# Tuning a minibinder against a CoA-binding protein

The target was a CoA-binding protein from the Terrabacteria group.

Target sequence: MLITQNDTALRNLLTSAHVIAVVGHSDRPYRTSYQIAAYLRRVGYKVYPVNPEISSVDGEICYPSLADVPEPIDIVNVFRRSEFLADVVEQAAKVKAKAVWAQLGVESKAAVTAAEVAHLPLIMDACIKVVHRNLIG

Starting binder sequence: GQEEEEEEASGYRRVLLNLERNGVSTFVFVRVPVPVARALEEVARSGDEAAAQRMARAVFEAAMARRERRRARYQ

Structure prediction before any mutation:
Amino acid sequence: MLITQNDTALRNLLTSAHVIAVVGHSDRPYRTSYQIAAYLRRVGYKVYPVNPEISSVDGEICYPSLADVPEPIDIVNVFRRSEFLADVVEQAAKVKAKAVWAQLGVESKAAVTAAEVAHLPLIMDACIKVVHRNLIG
Amino acid sequence: GQEEEEEEASGYRRVLLNLERNGVSTFVFVRVPVPVARALEEVARSGDEAAAQRMARAVFEAAMARRERRRARYQ
């Protein structure tokens, strides 16, 4: 059970969000980042893949950075190693994203500090699909 | 449910911490011993937000320290 101090805040974030940027999106269908992005599209989110190492996902543009995404981002969903998370938080703040959501195994104390400085909500070490199913589903 | 029962059997639960500073919330999932999870819930019910925040941050720091030690062992 994911009983927490504030499930309401997470539910509100997920219901109010429309645009999600998936940082570290893979172009390979068996990779978790691809599968989670597919779920997010299926449940109604507009998903932008962001990965400087690939140019396309299923024939659609994959953006090299958050700054290149052509519309405001509500959630930045992160599939990068934990050592990069603080930098992603800083870039999310620069583009005025509403929140950063780091996936399973992605977490760092530096990212917490960056989020607090930037006044940007941060979720870490959680699968957005699992939480969405539990709170919205 | 089933997830809660499995976590209880292991002696650990996954909890979502709310770390607040200057009005900013950071939500972190951590695994903690069941007695710690119960203490977190009890302080949250007390309505003492300062105590809840102090405990959540202490639990977060301990969890991160344990994860860092575990990673070092598997290098």

None of these binders was made or tested; all structures and binding effects are predictions.

## The second strand and third helix

The first candidate carried p.Phe29Glu, on the binder's second strand, and its predicted affinity declined. Phe29 had shared a backbone hydrogen bond with the target's Met124 and rested its ring against Ala126 and Val131. With glutamate there, the binder could not be placed reliably. One plausible cause was a negative charge brought close to the target's Asp125.

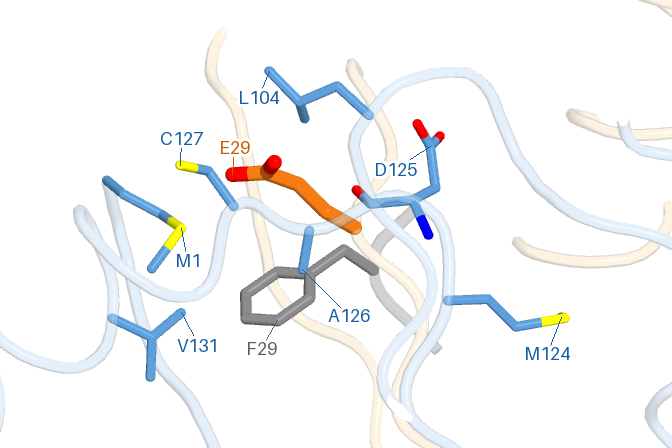
Binder mutation p.Phe29Glu, with the old side chain in gray, the new one in orange, and target residues including Met124, Asp125 and Ala126 in blue. The close-ups each come from a single predicted structure, whose polar contacts are dashed; the text counts only contacts that most of the models share.

The form combining p.Glu4Ser in the first helix with p.Phe60Asn in the third was predicted to grip the target less tightly. Glu4 had made no lasting contact, whereas Phe60 had lain across the target's Lys109, Val112 and Met124. No dependable model of the new complex emerged. Losing that hydrophobic cover was the likelier cause, although the mutations were not separated.

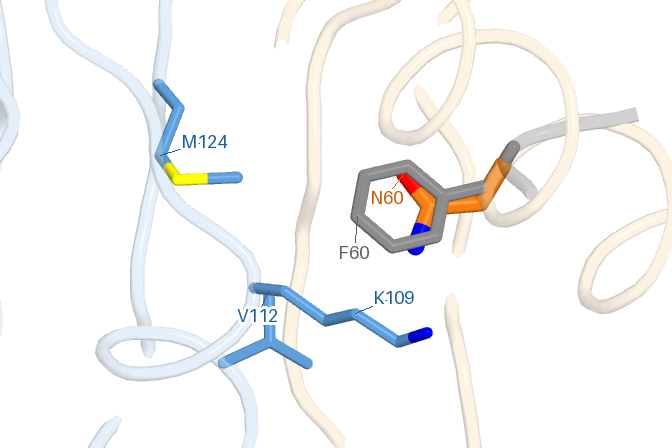
Binder mutation p.Phe60Asn, with target residues Lys109, Val112 and Met124.

## Side chains along both strands

With p.Leu16Met, on the first strand, binding was expected to increase relative to the starting design. Leucine had touched only the target's Leu10; methionine kept that contact and also reached Asn6. Its unbranched, flexible side chain probably followed this helical surface more easily. This candidate became the working design.

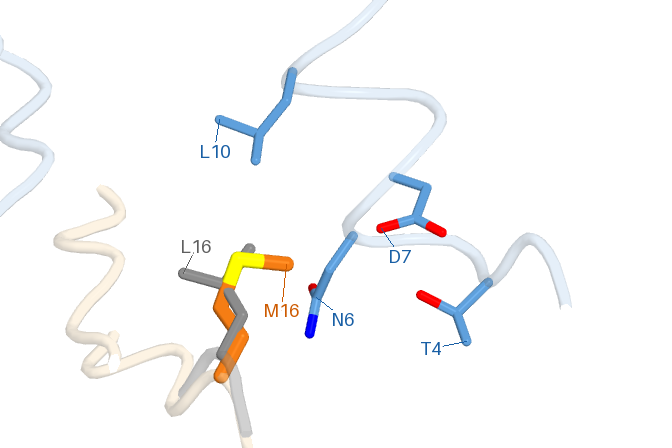
Binder mutation p.Leu16Met, with target residues Asn6, Asp7 and Leu10.

On the second strand, p.Phe29Met was computed to be roughly binding-neutral. Methionine lay against the target's Ala126, as the ring had, and made a backbone hydrogen bond with Met124. Elsewhere, the binder's Arg14 lost its hydrogen bond to the target's Asp125 backbone, and binder residues Met16 and Phe27 drew away from the target's Asn6. The ring thus appeared dispensable, but the mutation was not kept.

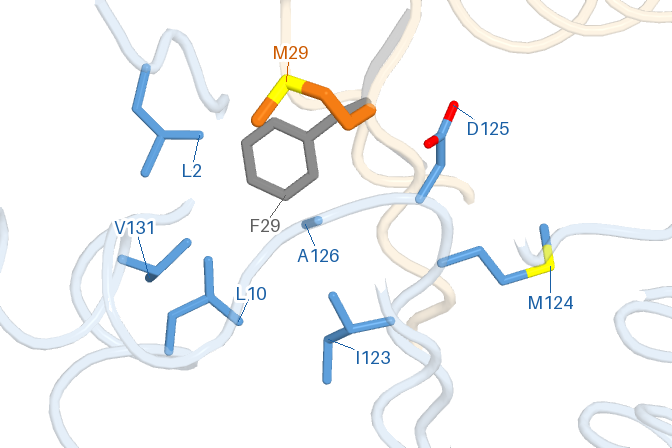
Binder mutation p.Phe29Met, with target residues Met124, Asp125 and Ala126.

In the predictions, the p.Met16Phe variant seemed to bind less strongly than the working design. The ring retained the target's Asn6 and Leu10 and added Ile123, while the binder's Arg67 gained packing and a hydrogen bond at the backbone of target Gly105. However, binder Ser25 lost its backbone pairing with target Leu122, and binder Phe27 came off Leu10. The rigid ring may have crowded the neighbouring strand, and Met16 stayed.

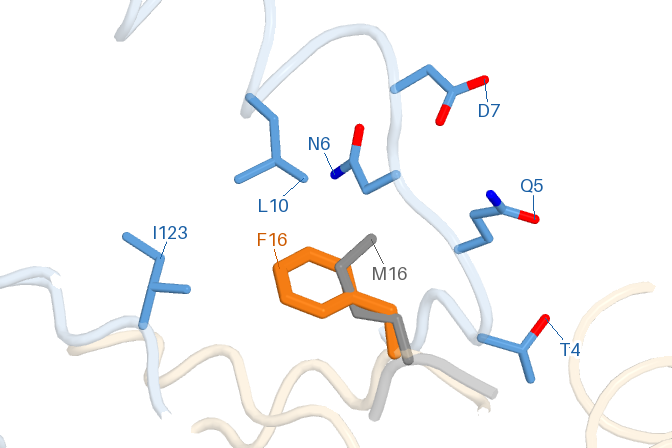
Binder mutation p.Met16Phe, with target residues Asn6, Leu10 and Ile123.

## The third helix and the acidic loops

Together, p.Gln53Glu and p.Arg67Lys, both in the third helix, left the design a stronger predicted binder. Position 53 made no persistent contact before or after. Lys67 did what arginine had done, leaning on the target's Glu107 and forming salt bridges with both Glu107 and Asp125. Farther off, the binder's Val24 gained contact with the target's Glu116 and Pro121. The local contacts did not explain the gain, and neither mutation could be credited alone. Both entered the working design.

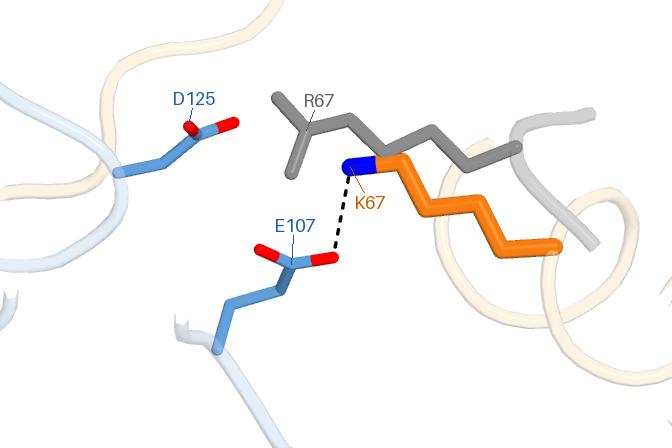
Binder mutation p.Arg67Lys, with target residues Glu107 and Asp125.

## The sheet around the target's Ile123 and Met124

For the p.Val28Trp variant, on the second strand, predicted affinity fell sharply. Valine had sat against the target's Met124. Tryptophan kept that contact and reached Val112, and the binder's Leu40 newly met the target's Leu2. These additions did not account for the loss, though the indole may have been too bulky for a patch that the binder's Phe60 already covered. Valine was retained.

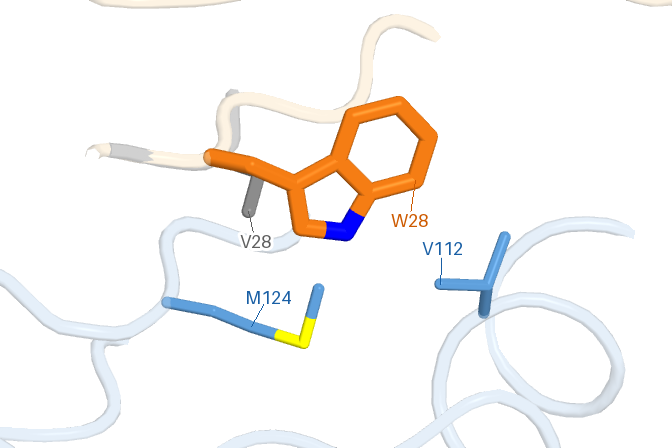
Binder mutation p.Val28Trp, with target residues Val112 and Met124.

The p.Met16Trp form was modelled as gripping the target less tightly. The indole extended beyond the target's Asn6 and Leu10 to Ile123 and Ala126. Meanwhile, the binder's Asn18 lost its hydrogen bond to Asn6, and its Val24 and Phe27 parted from the target's Pro121 and Ala9, respectively. As with phenylalanine, a larger side chain seemed to gain contacts at its neighbours' expense, and the candidate was dropped.

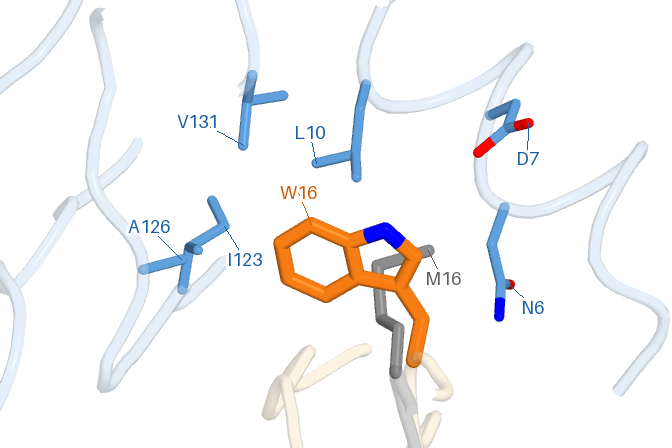
Binder mutation p.Met16Trp, with target residues Asn6, Leu10, Ile123 and Ala126.

Once p.Met16His was introduced, binding was expected to fall far below that of the working design. Methionine had bridged the target's Asn6 and Leu10, but histidine gave no trustworthy arrangement to inspect. A rigid, polar ring was presumably a poor partner for Leu10, and methionine again remained.

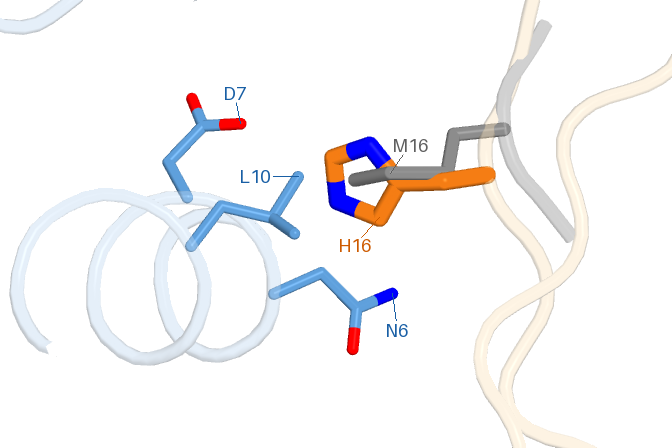
Binder mutation p.Met16His, with target residues Asn6, Asp7 and Leu10.

The second-strand pair p.Val28Phe and p.Phe29Gln was a predicted loss for binding. Phe28 touched the target's Met124, as valine had. Gln29 stayed against the target's Ala126 but exchanged the backbone bond with Met124 for a hydrogen bond to the Asp125 backbone. The target's Asn6 gained a backbone hydrogen bond with binder Met16 and lost its bond with binder Asn18, while binder Val24 left target Leu120 and Pro121. Either bulk at position 28 or disturbed strand pairing could have been responsible. Neither mutation was kept.

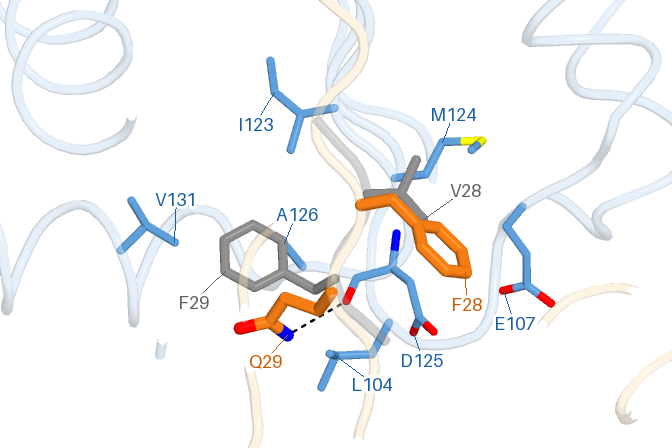
Binder mutations p.Val28Phe and p.Phe29Gln, with target residues Met124, Asp125 and Ala126.

The p.Phe29Asn variant appeared, by prediction, to bind more strongly than the working design. Asparagine gave up the ring's contact with the target's Ala126, but preserved the backbone bond with Met124 while adding a hydrogen bond to the Asp125 backbone. Binder Met16 traded its packing against target Asn6 for a backbone hydrogen bond, and binder Asn18 and Phe27 lost their links to target Asn6 and Ala9, respectively. Neutral and shorter than glutamine, asparagine may have engaged the loop without straining the strand pairing. It was carried forward.

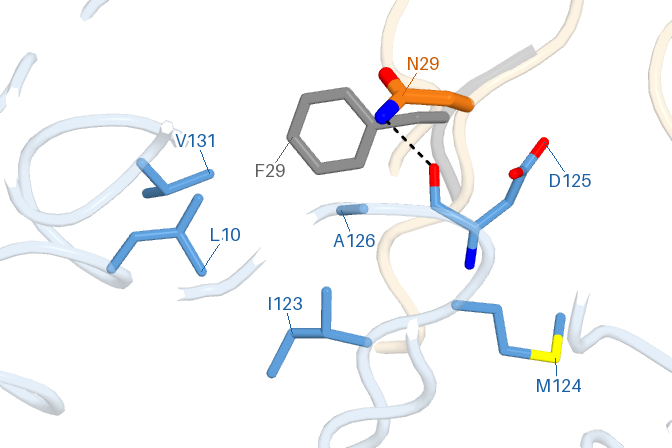
Binder mutation p.Phe29Asn, with target residues Met124, Asp125 and Ala126.

## The target helix bearing Val112 and Glu116

Combining p.Arg57Glu and p.Phe60Tyr in the third helix left a weaker binder in the predictions. Arg57 had formed a salt bridge with the target's Glu116, which glutamate could not replace. Tyr60 kept the target's Lys109 but lost Val112 and Met124. Binder Asn22 gained a hydrogen bond to Glu116 and binder Thr26 met Val112, while the binder's Met16 lost its bond to target Asn6 and its Val24 left target Pro121. Charge reversal and poorer hydrophobic packing could both have contributed, and the pair was discarded.

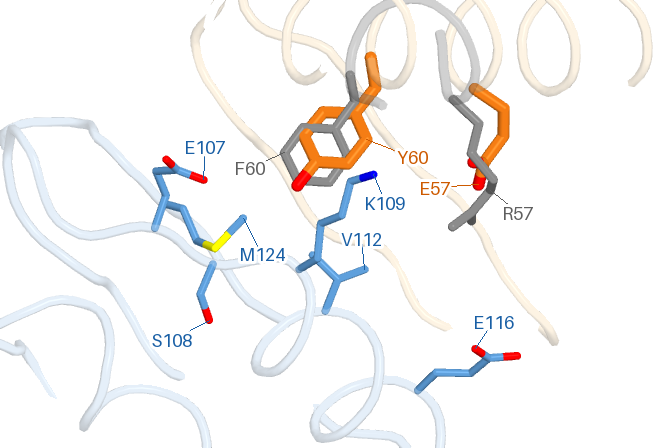
Binder mutations p.Arg57Glu and p.Phe60Tyr, with target residues Lys109, Val112, Glu116 and Met124.

For the candidate with p.Leu19Pro and p.Arg21Lys, both on the first strand, computed affinity dropped steeply. Leu19 had rested on the target's Val112, and Arg21 had lain against Glu116 in a salt bridge. The new complex could not be modelled with confidence. Proline, which lacks an amide hydrogen and tends to disrupt strands, was the natural suspect, but it was not tried alone. The working design stood.

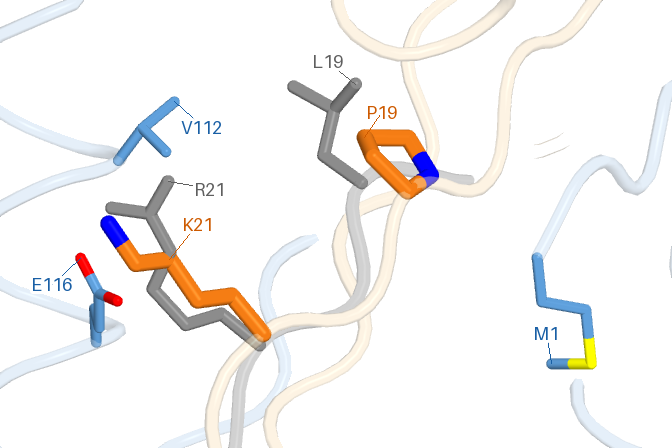
Binder mutations p.Leu19Pro and p.Arg21Lys, with target residues Val112 and Glu116.

The form bearing p.Met16Leu and p.Arg57Lys was predicted to grip far less tightly. Leucine still touched the target's Leu10 but lacked the backbone bond to Asn6, and lysine, despite its charge, did not sustain the salt bridge with Glu116. The binder shifted, pulling its Leu19, Val24 and Phe60 off the target's Val112, Pro121 and Lys109, respectively. Arginine's longer reach may have mattered, although leucine had already fared worse than methionine at position 16. Both mutations were set aside.

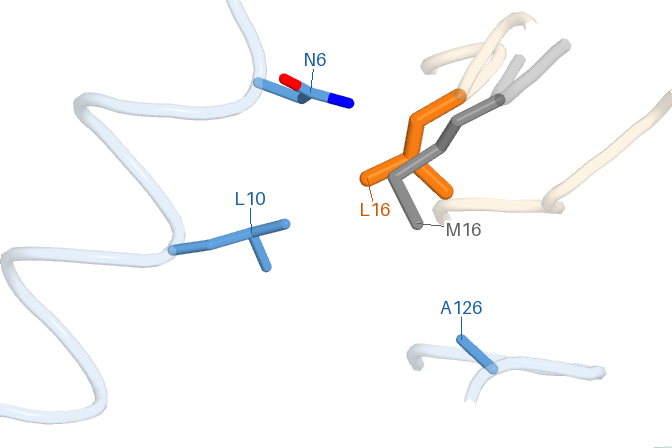
Binder mutation p.Met16Leu, with target residues Asn6, Leu10 and Ala126.

With p.Phe60Tyr alone, binding was expected to decrease greatly relative to the working design. Tyrosine again held only the target's Lys109, giving up Val112 and Met124, and the binder's Leu19 also lost Val112. The added hydroxyl probably did not fit this nonpolar patch. The contacts did not establish why the loss had been milder alongside p.Arg57Glu. Phe60 stayed.

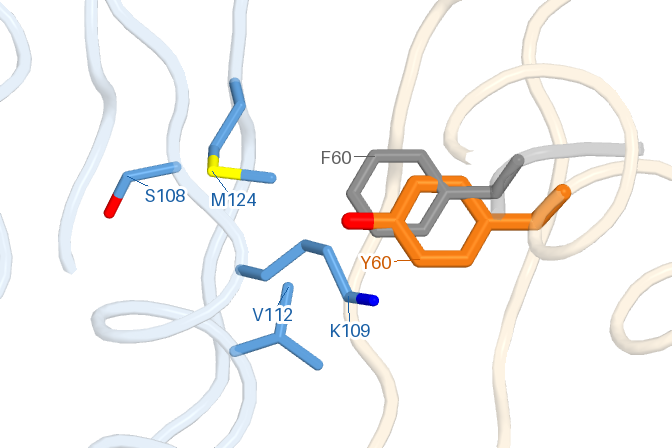
Binder mutation p.Phe60Tyr, with target residues Lys109, Val112 and Met124.

## The strands facing the target's N-terminal region

The combination of p.Met16Leu and p.Asn29Ala was a large predicted loss for binding. Position 16 moved from the target's Asn6 and Leu10 to Leu2 and Thr4, making backbone hydrogen bonds with Ile3 and Thr4. Ala29 remained paired with target Met124 and touched Asp125, but lacked asparagine's hydrogen bond. Binder Arg14 bonded to that Asp125 backbone instead, binder Thr26 replaced Leu19 against target Val112, and binder Val24 left target Glu116 and Leu120. The sheet seemed to have settled differently, with neither mutation clearly to blame, and neither was retained.

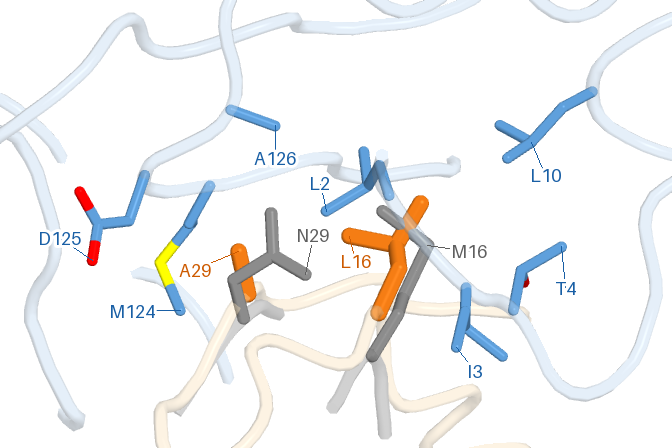
Binder mutations p.Met16Leu and p.Asn29Ala, with target residues Leu2, Thr4, Leu10, Met124 and Asp125.

The p.Phe27Leu variant, on the second strand, seemed in the calculations to bind more strongly than the working design. Like phenylalanine, leucine nestled against the target's Asn6, Leu10 and Ile123 and paired through its backbone with Leu122 and Met124. In addition, binder Met16 regained its packing against Asn6, and binder Thr26 met target Val112. The smaller hydrophobic side chain may have let the sheet sit closer. The mutation was kept.

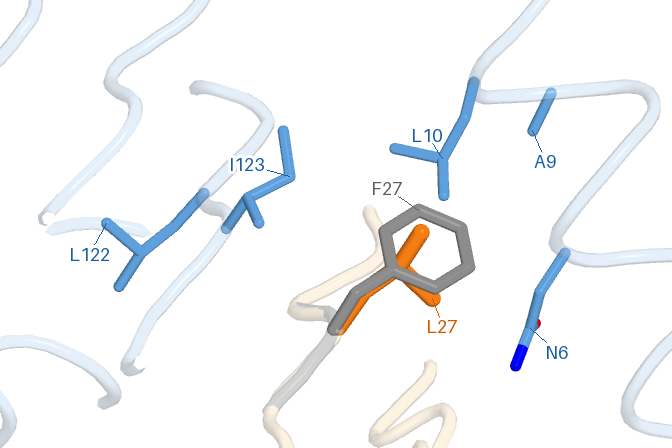
Binder mutation p.Phe27Leu, with target residues Asn6, Leu10, Leu122 and Ile123.

## The interface as a whole

The best design carried p.Leu16Met, p.Phe27Leu, p.Phe29Asn, p.Gln53Glu and p.Arg67Lys. It was predicted to bind far better than the starting design, and its interface was modelled with confidence.

Final binder sequence: GQEEEEEEASGYRRVMLNLERNGVSTLVNVRVPVPVARALEEVARSGDEAAAERMARAVFEAAMARKERRRARYQ

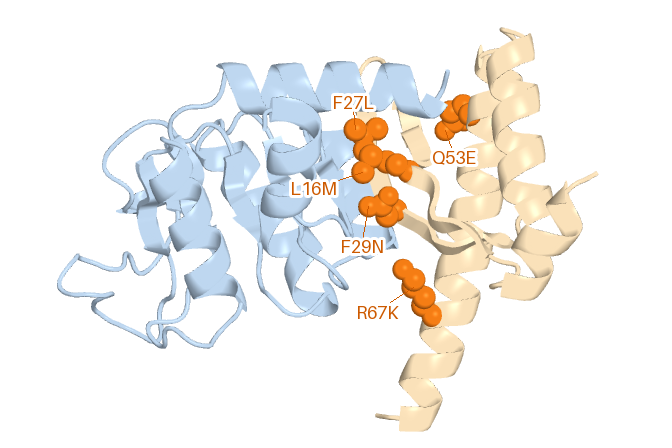
The final complex, with the target in pale blue, the binder in pale orange, and side chains that differ from the start as orange spheres.

The predictions favored a binder whose second strand paired with the target's Leu122 and Met124 through the backbones of positions 25, 27 and 29. Around that pairing they favored modest side chains: leucine at 27, valine at 28, a neutral asparagine at 29 to reach the target's Asp125 backbone, and a flexible methionine at 16 against the target's Asn6 and Leu10. The binder's Leu19, Val24 and Thr26 extended the packing.

On the third helix, the predictions favored phenylalanine at 60, covering the target's Val112 and Met124. Complementary charges flanked it, with the binder's Arg57 facing target Glu116, its Glu61 facing target Lys109, and its Lys67 facing target Glu107 and Asp125, though none of these was varied alone.

They disfavored aromatic rings at binder position 16, tryptophan at 28, glutamate at 29 and tyrosine at 60. Proline at 19, asparagine at 60 and replacement of Arg57 also looked unfavorable, but only on the evidence of paired mutations. A bigger side chain that touched more of the target repeatedly lowered predicted binding, so fit with neighbouring residues appeared to matter more than reach.